# Shaping a nanobody against FlhD

Let's begin with the surface our binder covers: a mostly helical patch on the flagellar transcriptional regulator FlhD from Ralstonia pickettii. One stretch mixes acidic, polar and hydrophobic side chains, and beside it lies a largely nonpolar stretch that runs into a loop.

Here is the target: MDTQDIVSEISELNLTYLMLAQQMLAKDRDAALFRLGISEELADILLTMSPAQIVKLASTNMMLCRFRFDDHAILGLVTQPHRDKGLQQSQMSILLARQAVEQIS

And here is our starting nanobody: ELQLVESGGGLVQAGGSLTVSCAASGFTKRVLFSGWSRQAPGKERELVAAITKLGRTIYADTVKGRFTISRDNAKNTLYLQMNSLKPEDTAMYYCAKYLLEGSTILEYWGQGTQVTVSG

This is the structural model for those sequences.
């Protein structure tokens, strides 16, 4: 996959995200805010965008969505150090005791 | 050379159906999406339907459920099937393609085909 194919895939993902976000906001704004993790100002803009505006925004060469979690320690526990299961379990217990992990309801 | 030629417009009675088509030449790479826009006299051009490289579609609310965008990649041809036509659908219909050149989005249109809905 070359650079041009990557930009095309980004545009497809962006379009799918924007269409889904707009549909969610139209159906149940409060649930959509929770699931999307966006500000009320951005949600109001997204809800009112025309199809032409959605297509133009989706055609950027930058991904519009980003990771919602900013705690890479939790992501690290999910992805690898399972070879040290004792340490991994201790780290998970500490994280759960000190802070809630964000859950999608 | 990049060219878009629309055809298939005409006069049709309300409730009828019509298919417009768009022949493209020279569009071999970097097309992000293709679409149909329309412009009635005294109004702004509006996007009616668009289709991405992977086949995802978006429609204006005013035509959703009545219009279908499709394409034939072997013929480099884009279609708009219009059903249950209303007088409000009367407009010049333009085929458009959006291309990525480097980091710039370029927009190309054809000359349009007239659709007139009577009754």
């Amino acid at each position: 996959m070359d650079t041009q194919d990557i930009v095309s895939e980004i545009s497809e993902l962006n379009l799918t995200y924007l269409m889904l976000a707009q549909q969610m906001l139209a159906k149940d704004r409060d649930a959509a805010l929770f699931r999307l993790g966006i500000s009320e100002e951005l949600a109001d803009i997204l809800l009112t965008m025309s199809p032409a505006q959605i297509v133009k925004l989706a055609s950027t060469n930058m991904m519009l969505c980003r990771f919602r979690f900013d705690d890479h320690a939790i992501l690290g526990l999910v992805t690898q150090p399972h070879r040290d299961k004792g340490l991994q379990q201790s780290q998970m217990s500490i994280l759960l005791a000190r802070q809630a992990v964000e859950q999608i309801s | 050379e990049l060219q878009l030629v629309e055809s298939g417009g005409g006069l049709v009675q309300a409730g009828g159906s019509l298919t417009v088509s768009c022949a493209a030449s020279g569009f071999t790479k970097r097309v992000l999406f293709s679409g149909w826009s329309r412009q009635a006299p005294g109004k702004e051009r509006e996007l009616v339907a668009a289709i991405t490289k992977l086949g995802r579609t978006i429609y204006a609310d005013t035509v959703k459920g009545r219009f279908t965008i499709s394409r034939d990649n072997a013929k480099n041809t884009l279609y708009l099937q219009m059903n249950s036509l209303k007088p409000e659908d009367t407009a010049m219909y333009y085929c458009a393609k959006y291309l990525l050149e480097g980091s710039t989005i370029l927009e190309y249109w054809g000359q349009g085909t007239q659709v007139t809905v009577s009754g």

Residues are numbered sequentially along each chain, not by an antibody scheme. Every structure and outcome is a prediction, with no measured affinity behind it. Each variant is built on the best design so far, beginning with a nanobody that cannot be placed reliably on the target.

## 1. F33Y + R56Y + I58L + L100F

Modeling suggests that, with F33Y + R56Y + I58L + L100F, the binder loses affinity for the target. These substitutions span all three binding loops, CDR1 to CDR3. Neither design has a dependable pose, so contacts cannot explain the loss, and we keep the start.

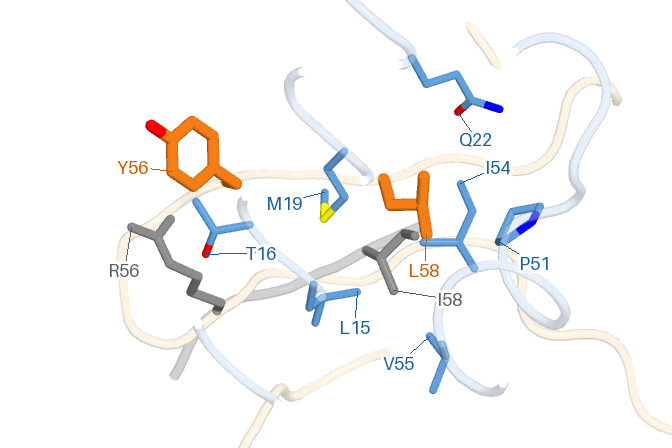
Binder substitutions I58L and R56Y, with old side chains gray and new ones orange, appear with target Leu15, Thr16 and Met19 in blue. Each close-up shows one of several predicted models, with close polar atoms joined by dashes; only those that persist from model to model count as bonds in the text.

## 2. L54R + L100Y + I105F

The L54R + L100Y + I105F variant's predicted grip is tighter than before, and a credible pose emerges. In CDR2, Arg54 forms a salt bridge with target Glu9 and a backbone hydrogen bond to Glu12. In CDR3, Tyr100 rests against target Val7, Ser59 and Asn61 and hydrogen-bonds to the backbone of Ser59, a residue that binder Phe105 also touches.

A positive charge plausibly suits the acidic helix better than leucine, while aromatic rings offer broad packing surfaces. We cannot divide the credit, and all three carry forward.

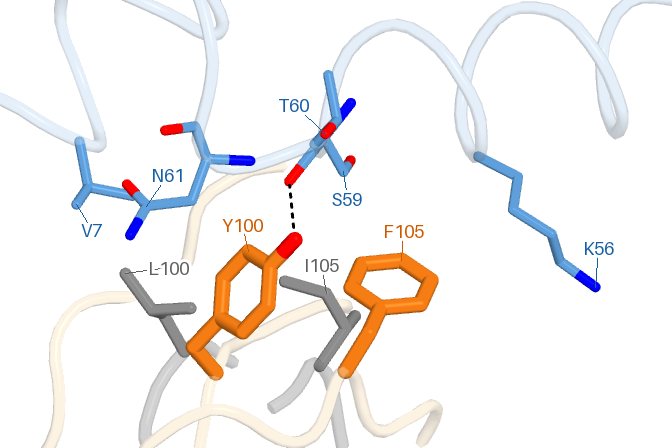
L100Y and I105F are shown with target Val7, Ser59 and Asn61.

## 3. R30N + K53R + I58M

Swapped into the best design so far, R30N + K53R + I58M leaves predicted binding about the same. Binder position 30 gives up its salt bridge to target Asp5. Binder Arg53 keeps lysine's bridge to that residue and adds a hydrogen bond to target Ser8, while binder Met58 reaches target Leu15. Gains and losses may cancel, and we stay with variant 2.

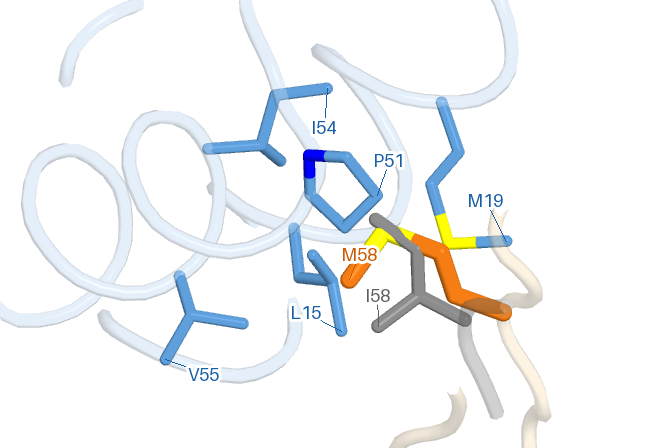
I58M is shown with target Leu15, Met19, Pro51 and Ile54.

## 4. L32Y + T52Y + I58L

The L32Y + T52Y + I58L variant's modeled engagement with the target fades sharply, leaving no reliable pose. Previously, binder Leu32 lies against target Val7, Ser8 and Ser59, and binder Thr52 hydrogen-bonds to target Glu12. Tyrosines may simply be too bulky for these places.

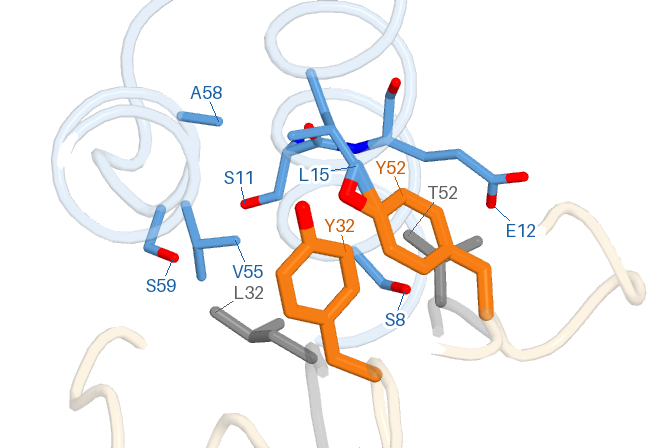
L32Y and T52Y appear with target Ser8, Glu12 and Ser59.

## 5. R30S + L32P + F33Y

Set against the best design so far, R30S + L32P + F33Y has inferior predicted binding. The pose becomes uncertain. These CDR1 substitutions remove the arginine that pairs with target Asp5, put proline in place of a packing leucine, and add a hydroxyl to the ring facing target Leu15 and Val55. Any of them could contribute.

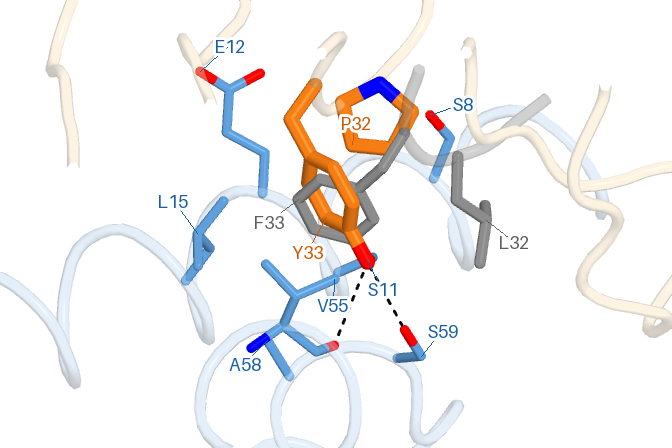
F33Y and L32P appear with target Ser8, Leu15 and Val55.

## 6. R30N + F33Y + I58M + Y98F

Modeling suggests that R30N + F33Y + I58M + Y98F costs the binder affinity, and again it finds no convincing placement. R30N and I58M are tolerated in variant 3, so suspicion falls on binder positions 33 and 98, whose original rings both touch target Val55.

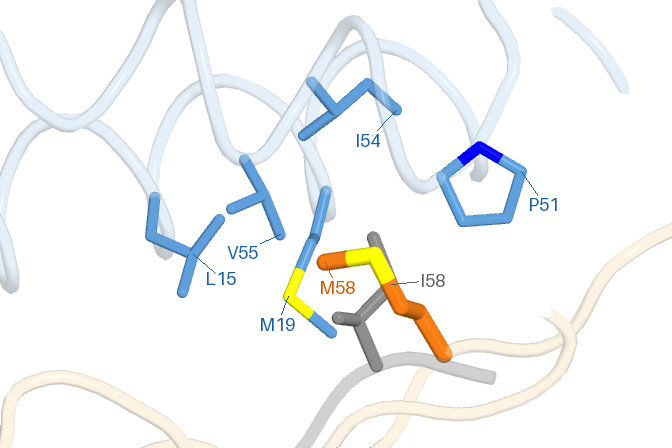
I58M is drawn with target Met19, Pro51 and Ile54.

## 7. K53N + Y59M + F105S

The K53N + Y59M + F105S variant's computed grip is about as tight as before. Binder Asn53 trades a salt bridge with target Asp5 for a hydrogen bond to Ser8. Binder Ser105 hydrogen-bonds to the backbone of target Ser59, which loses its contacts with both CDR3 rings. Binder position 59 only grazes target Pro51 either way. The exchanges seem to balance, and variant 2 stays.

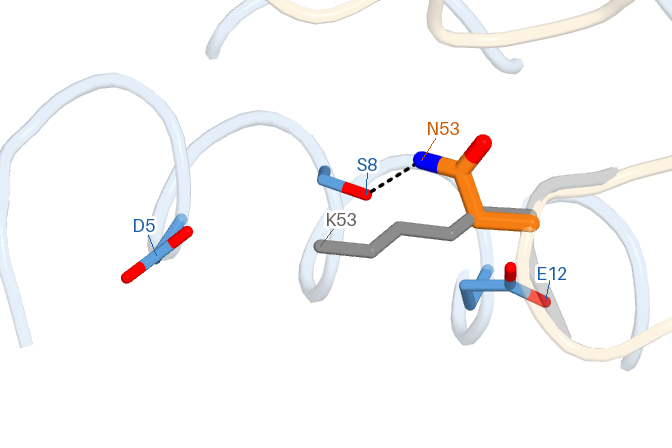
K53N is shown with target Asp5, Ser8 and Glu12.

## 8. K53R + R56L + I58L

Introducing K53R + R56L + I58L impairs predicted binding. Binder Leu56 touches target Thr16 and Met19 but cannot make arginine's hydrogen bond to Thr16. Binder position 53 switches from target Asp5 to Glu9 and Glu12, and binder Leu58 keeps isoleucine's partners. Meanwhile, binder Leu32 leaves target Val7 and Ser59, so the cost may extend beyond the substituted loop.

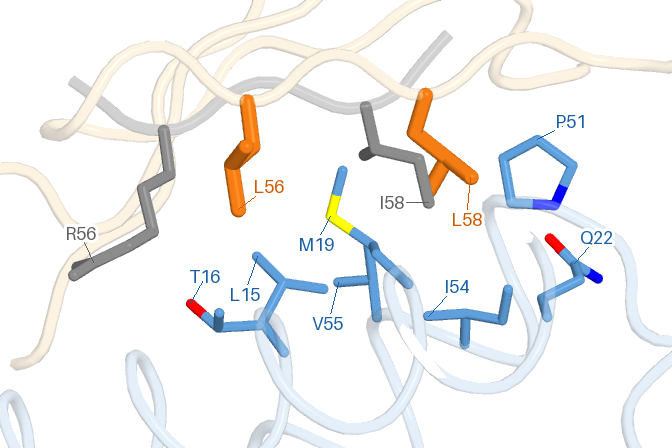
I58L and R56L appear with target Leu15, Thr16 and Met19.

## 9. R54Q + I58M + Y100T

With R54Q + I58M + Y100T, engagement is expected to weaken. Binder Gln54 hydrogen-bonds to target Glu12 but loses the salt bridge to Glu9. Binder Thr100 keeps target Val7 and gains a backbone hydrogen bond to Gln4, yet lets go of Ser59 and Asn61. The whole pose shifts, suggesting that the arginine, the tyrosine or both help anchor it.

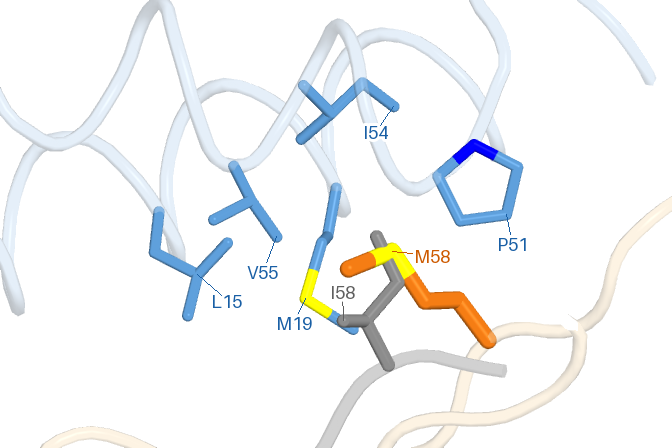
I58M appears with target Met19, Pro51 and Ile54.

## 10. K29R + R30N + K53R + L106V

Compared with the best design so far, K29R + R30N + K53R + L106V has superior predicted binding. Binder Arg29 forms a salt bridge with target Asp2, where lysine has no steady partner. Binder Asn30 and Arg53 repeat their trade from variant 3, losing one bridge to target Asp5 and gaining a hydrogen bond to Ser8. Binder position 106 stays off the interface.

Elsewhere, binder Phe33 gains target Ala58 and binder Tyr98 loses target Val55. The new salt bridge is an attractive explanation, though it is not tested alone. All four substitutions carry forward.

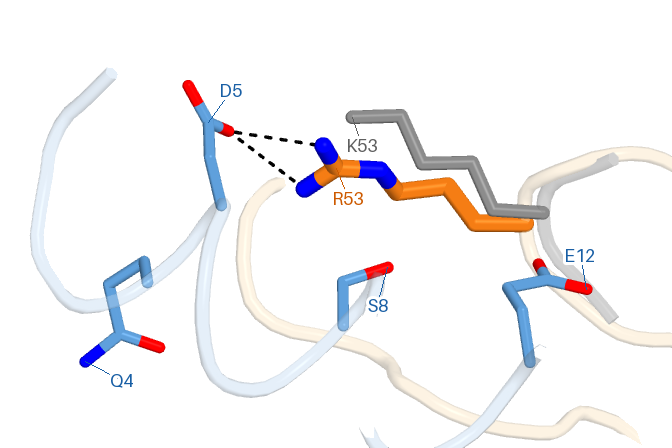
K53R is shown with target Asp5, Ser8 and Glu12.

## 11. R29K + F33Y + R56F + I58L

Modeling suggests that, with R29K + F33Y + R56F + I58L, the binder loses a great deal of affinity. No trustworthy pose remains. We have removed the arginines that bond to target Asp2 and Thr16, and the new hydroxyl at binder position 33 may be costly to bury among target Leu15, Val55 and Ala58.

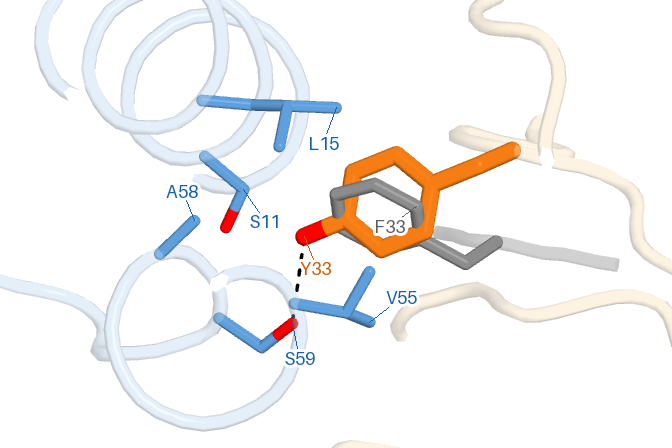
F33Y is drawn with target Leu15, Val55 and Ala58.

## 12. T52R + T57N + I58D

The T52R + T57N + I58D variant's predicted grip is far looser, and its placement is unresolved. Binder Ile58 normally sits against target Met19, Pro51 and Ile54, a greasy patch that probably disfavors aspartate. Arginine may also crowd the spot where binder Thr52 meets target Glu12, despite the complementary charge. Binder Thr57 has little contact to lose.

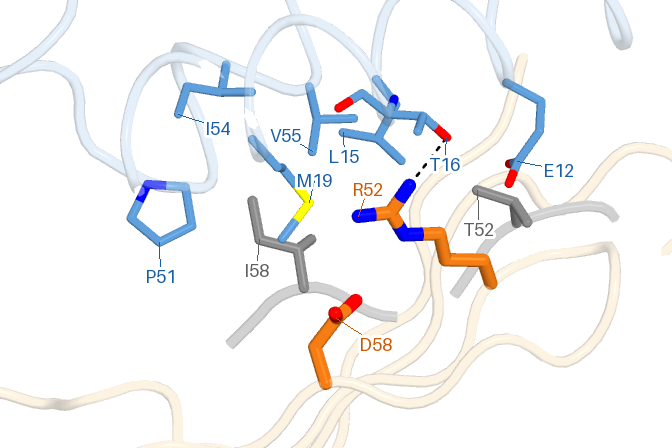
T52R and I58D appear with target Glu12, Met19, Pro51 and Ile54.

## 13. R56N + T57A + Y98F

Swapped into the best design so far, R56N + T57A + Y98F slightly boosts predicted binding. Binder Asn56 hydrogen-bonds to target Glu12, replacing arginine's contacts with Leu15 and Thr16, and binder Ile58 picks up that leucine. Binder Ala57, like threonine, only brushes target Met19. Binder Phe98 restores contact with target Val55, perhaps because a ring without a hydroxyl suits this nonpolar neighbor. We keep all three.

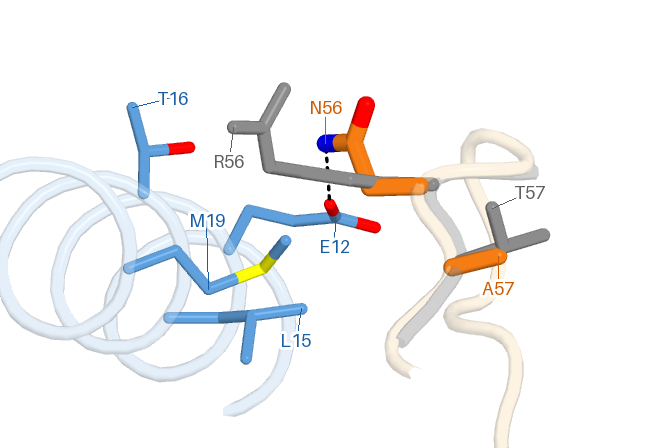
R56N and T57A are shown with target Glu12, Thr16 and Met19.

## 14. F33Y + R54G + N56F + F105L

The F33Y + R54G + N56F + F105L variant's computed engagement falls steeply, with no clear pose to inspect. Gone are the binder side chains that bond to target Glu9 and Glu12 from positions 54 and 56, along with a ring against target Ser59. F33Y is present again, so several penalties may add up.

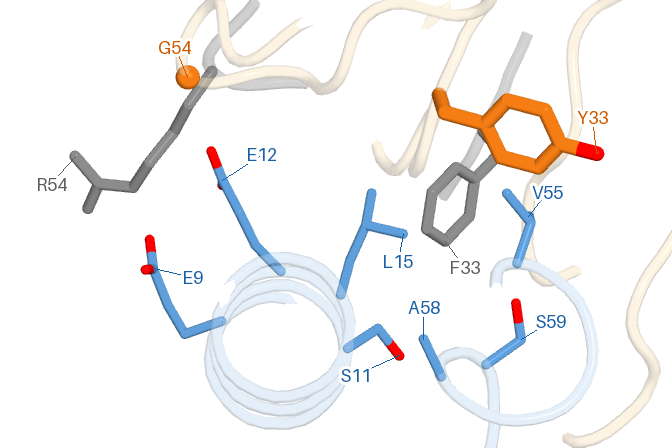
F33Y and R54G appear with target Glu9, Glu12, Leu15 and Val55.

## 15. N30G + L32P + I58M

Set against the best design so far, N30G + L32P + I58M has far inferior predicted binding. Binder Gly30 loses target Gln4, and binder Pro32 meets target Glu12 instead of Val7, Ser8 and Ser59. The bonds from binder Thr52 to target Glu12 and binder Arg53 to target Asp5 also disappear, although binder Arg29 gains a bridge to that aspartate. Binder Met58 keeps isoleucine's partners, which points toward a distorted CDR1.

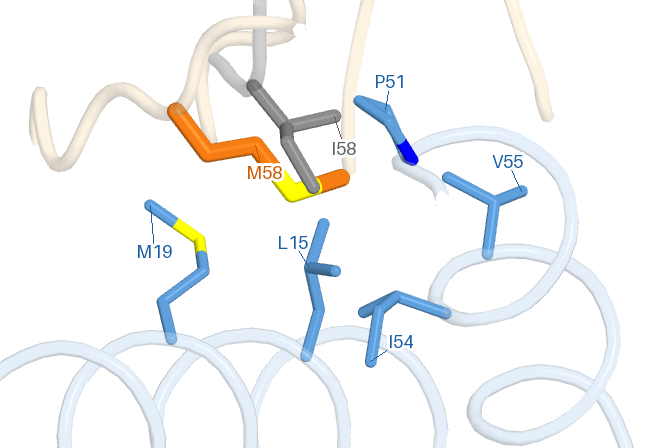
I58M is drawn with target Leu15, Met19, Pro51 and Ile54.

## 16. V31I + L32P + N56A + I58L

Modeling suggests that V31I + L32P + N56A + I58L greatly reduces affinity. Binder position 31 makes no steady contact either way, but Pro32 again leaves target Val7 and Ser59. Binder Ala56 touches target Met19, binder Leu58 loses target Leu15, and target Glu12 loses its hydrogen bonds from binder positions 52 and 56. Proline plausibly unsettles neighboring loops, though it never appears alone.

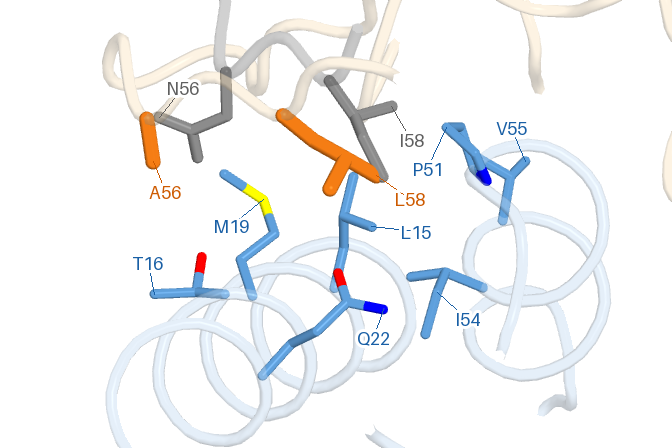
I58L and N56A appear with target Leu15, Met19 and Pro51.

## What this target wants

The best design overall combines the substitutions of variants 2, 10 and 13. It is predicted to bind far better than the start, with moderate confidence in the interface.

Here is its sequence: ELQLVESGGGLVQAGGSLTVSCAASGFTRNVLFSGWSRQAPGKERELVAAITRRGNAIYADTVKGRFTISRDNAKNTLYLQMNSLKPEDTAMYYCAKFLYEGSTFVEYWGQGTQVTVSG

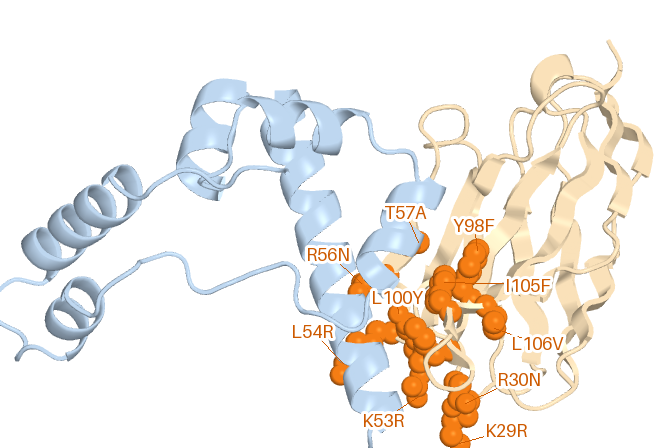
The final complex shows the target in pale blue and the binder in pale orange, with side chains that differ from the start as orange spheres.

Along the target's acidic stretch, the predictions favor positive charge and compact hydrogen-bonding groups. Binder Arg53 and Arg54 pair with target Asp5 and Glu9, while binder Thr52 and Asn56 bond to target Glu12. Binder Arg29 may help too, although its bridge to target Asp2 is not among the final contacts.

Across the nonpolar patch, they favor hydrophobic side chains. Binder Phe33 covers target Leu15, Val55 and Ala58, and binder Ile58 covers target Leu15, Met19, Pro51 and Ile54. The binder's Phe98 and framework Leu47 add packing on target Val55, while its Leu32, Tyr100 and Phe105 gather around target Ser59.

Finally, the predictions disfavor binders with proline or tyrosine at 32, tyrosine at 33, bulky residues at 52, no arginine at 54, aromatic rings at 56, or aspartate or leucine at 58. Because every substitution arrives with others, each of these preferences remains an inference.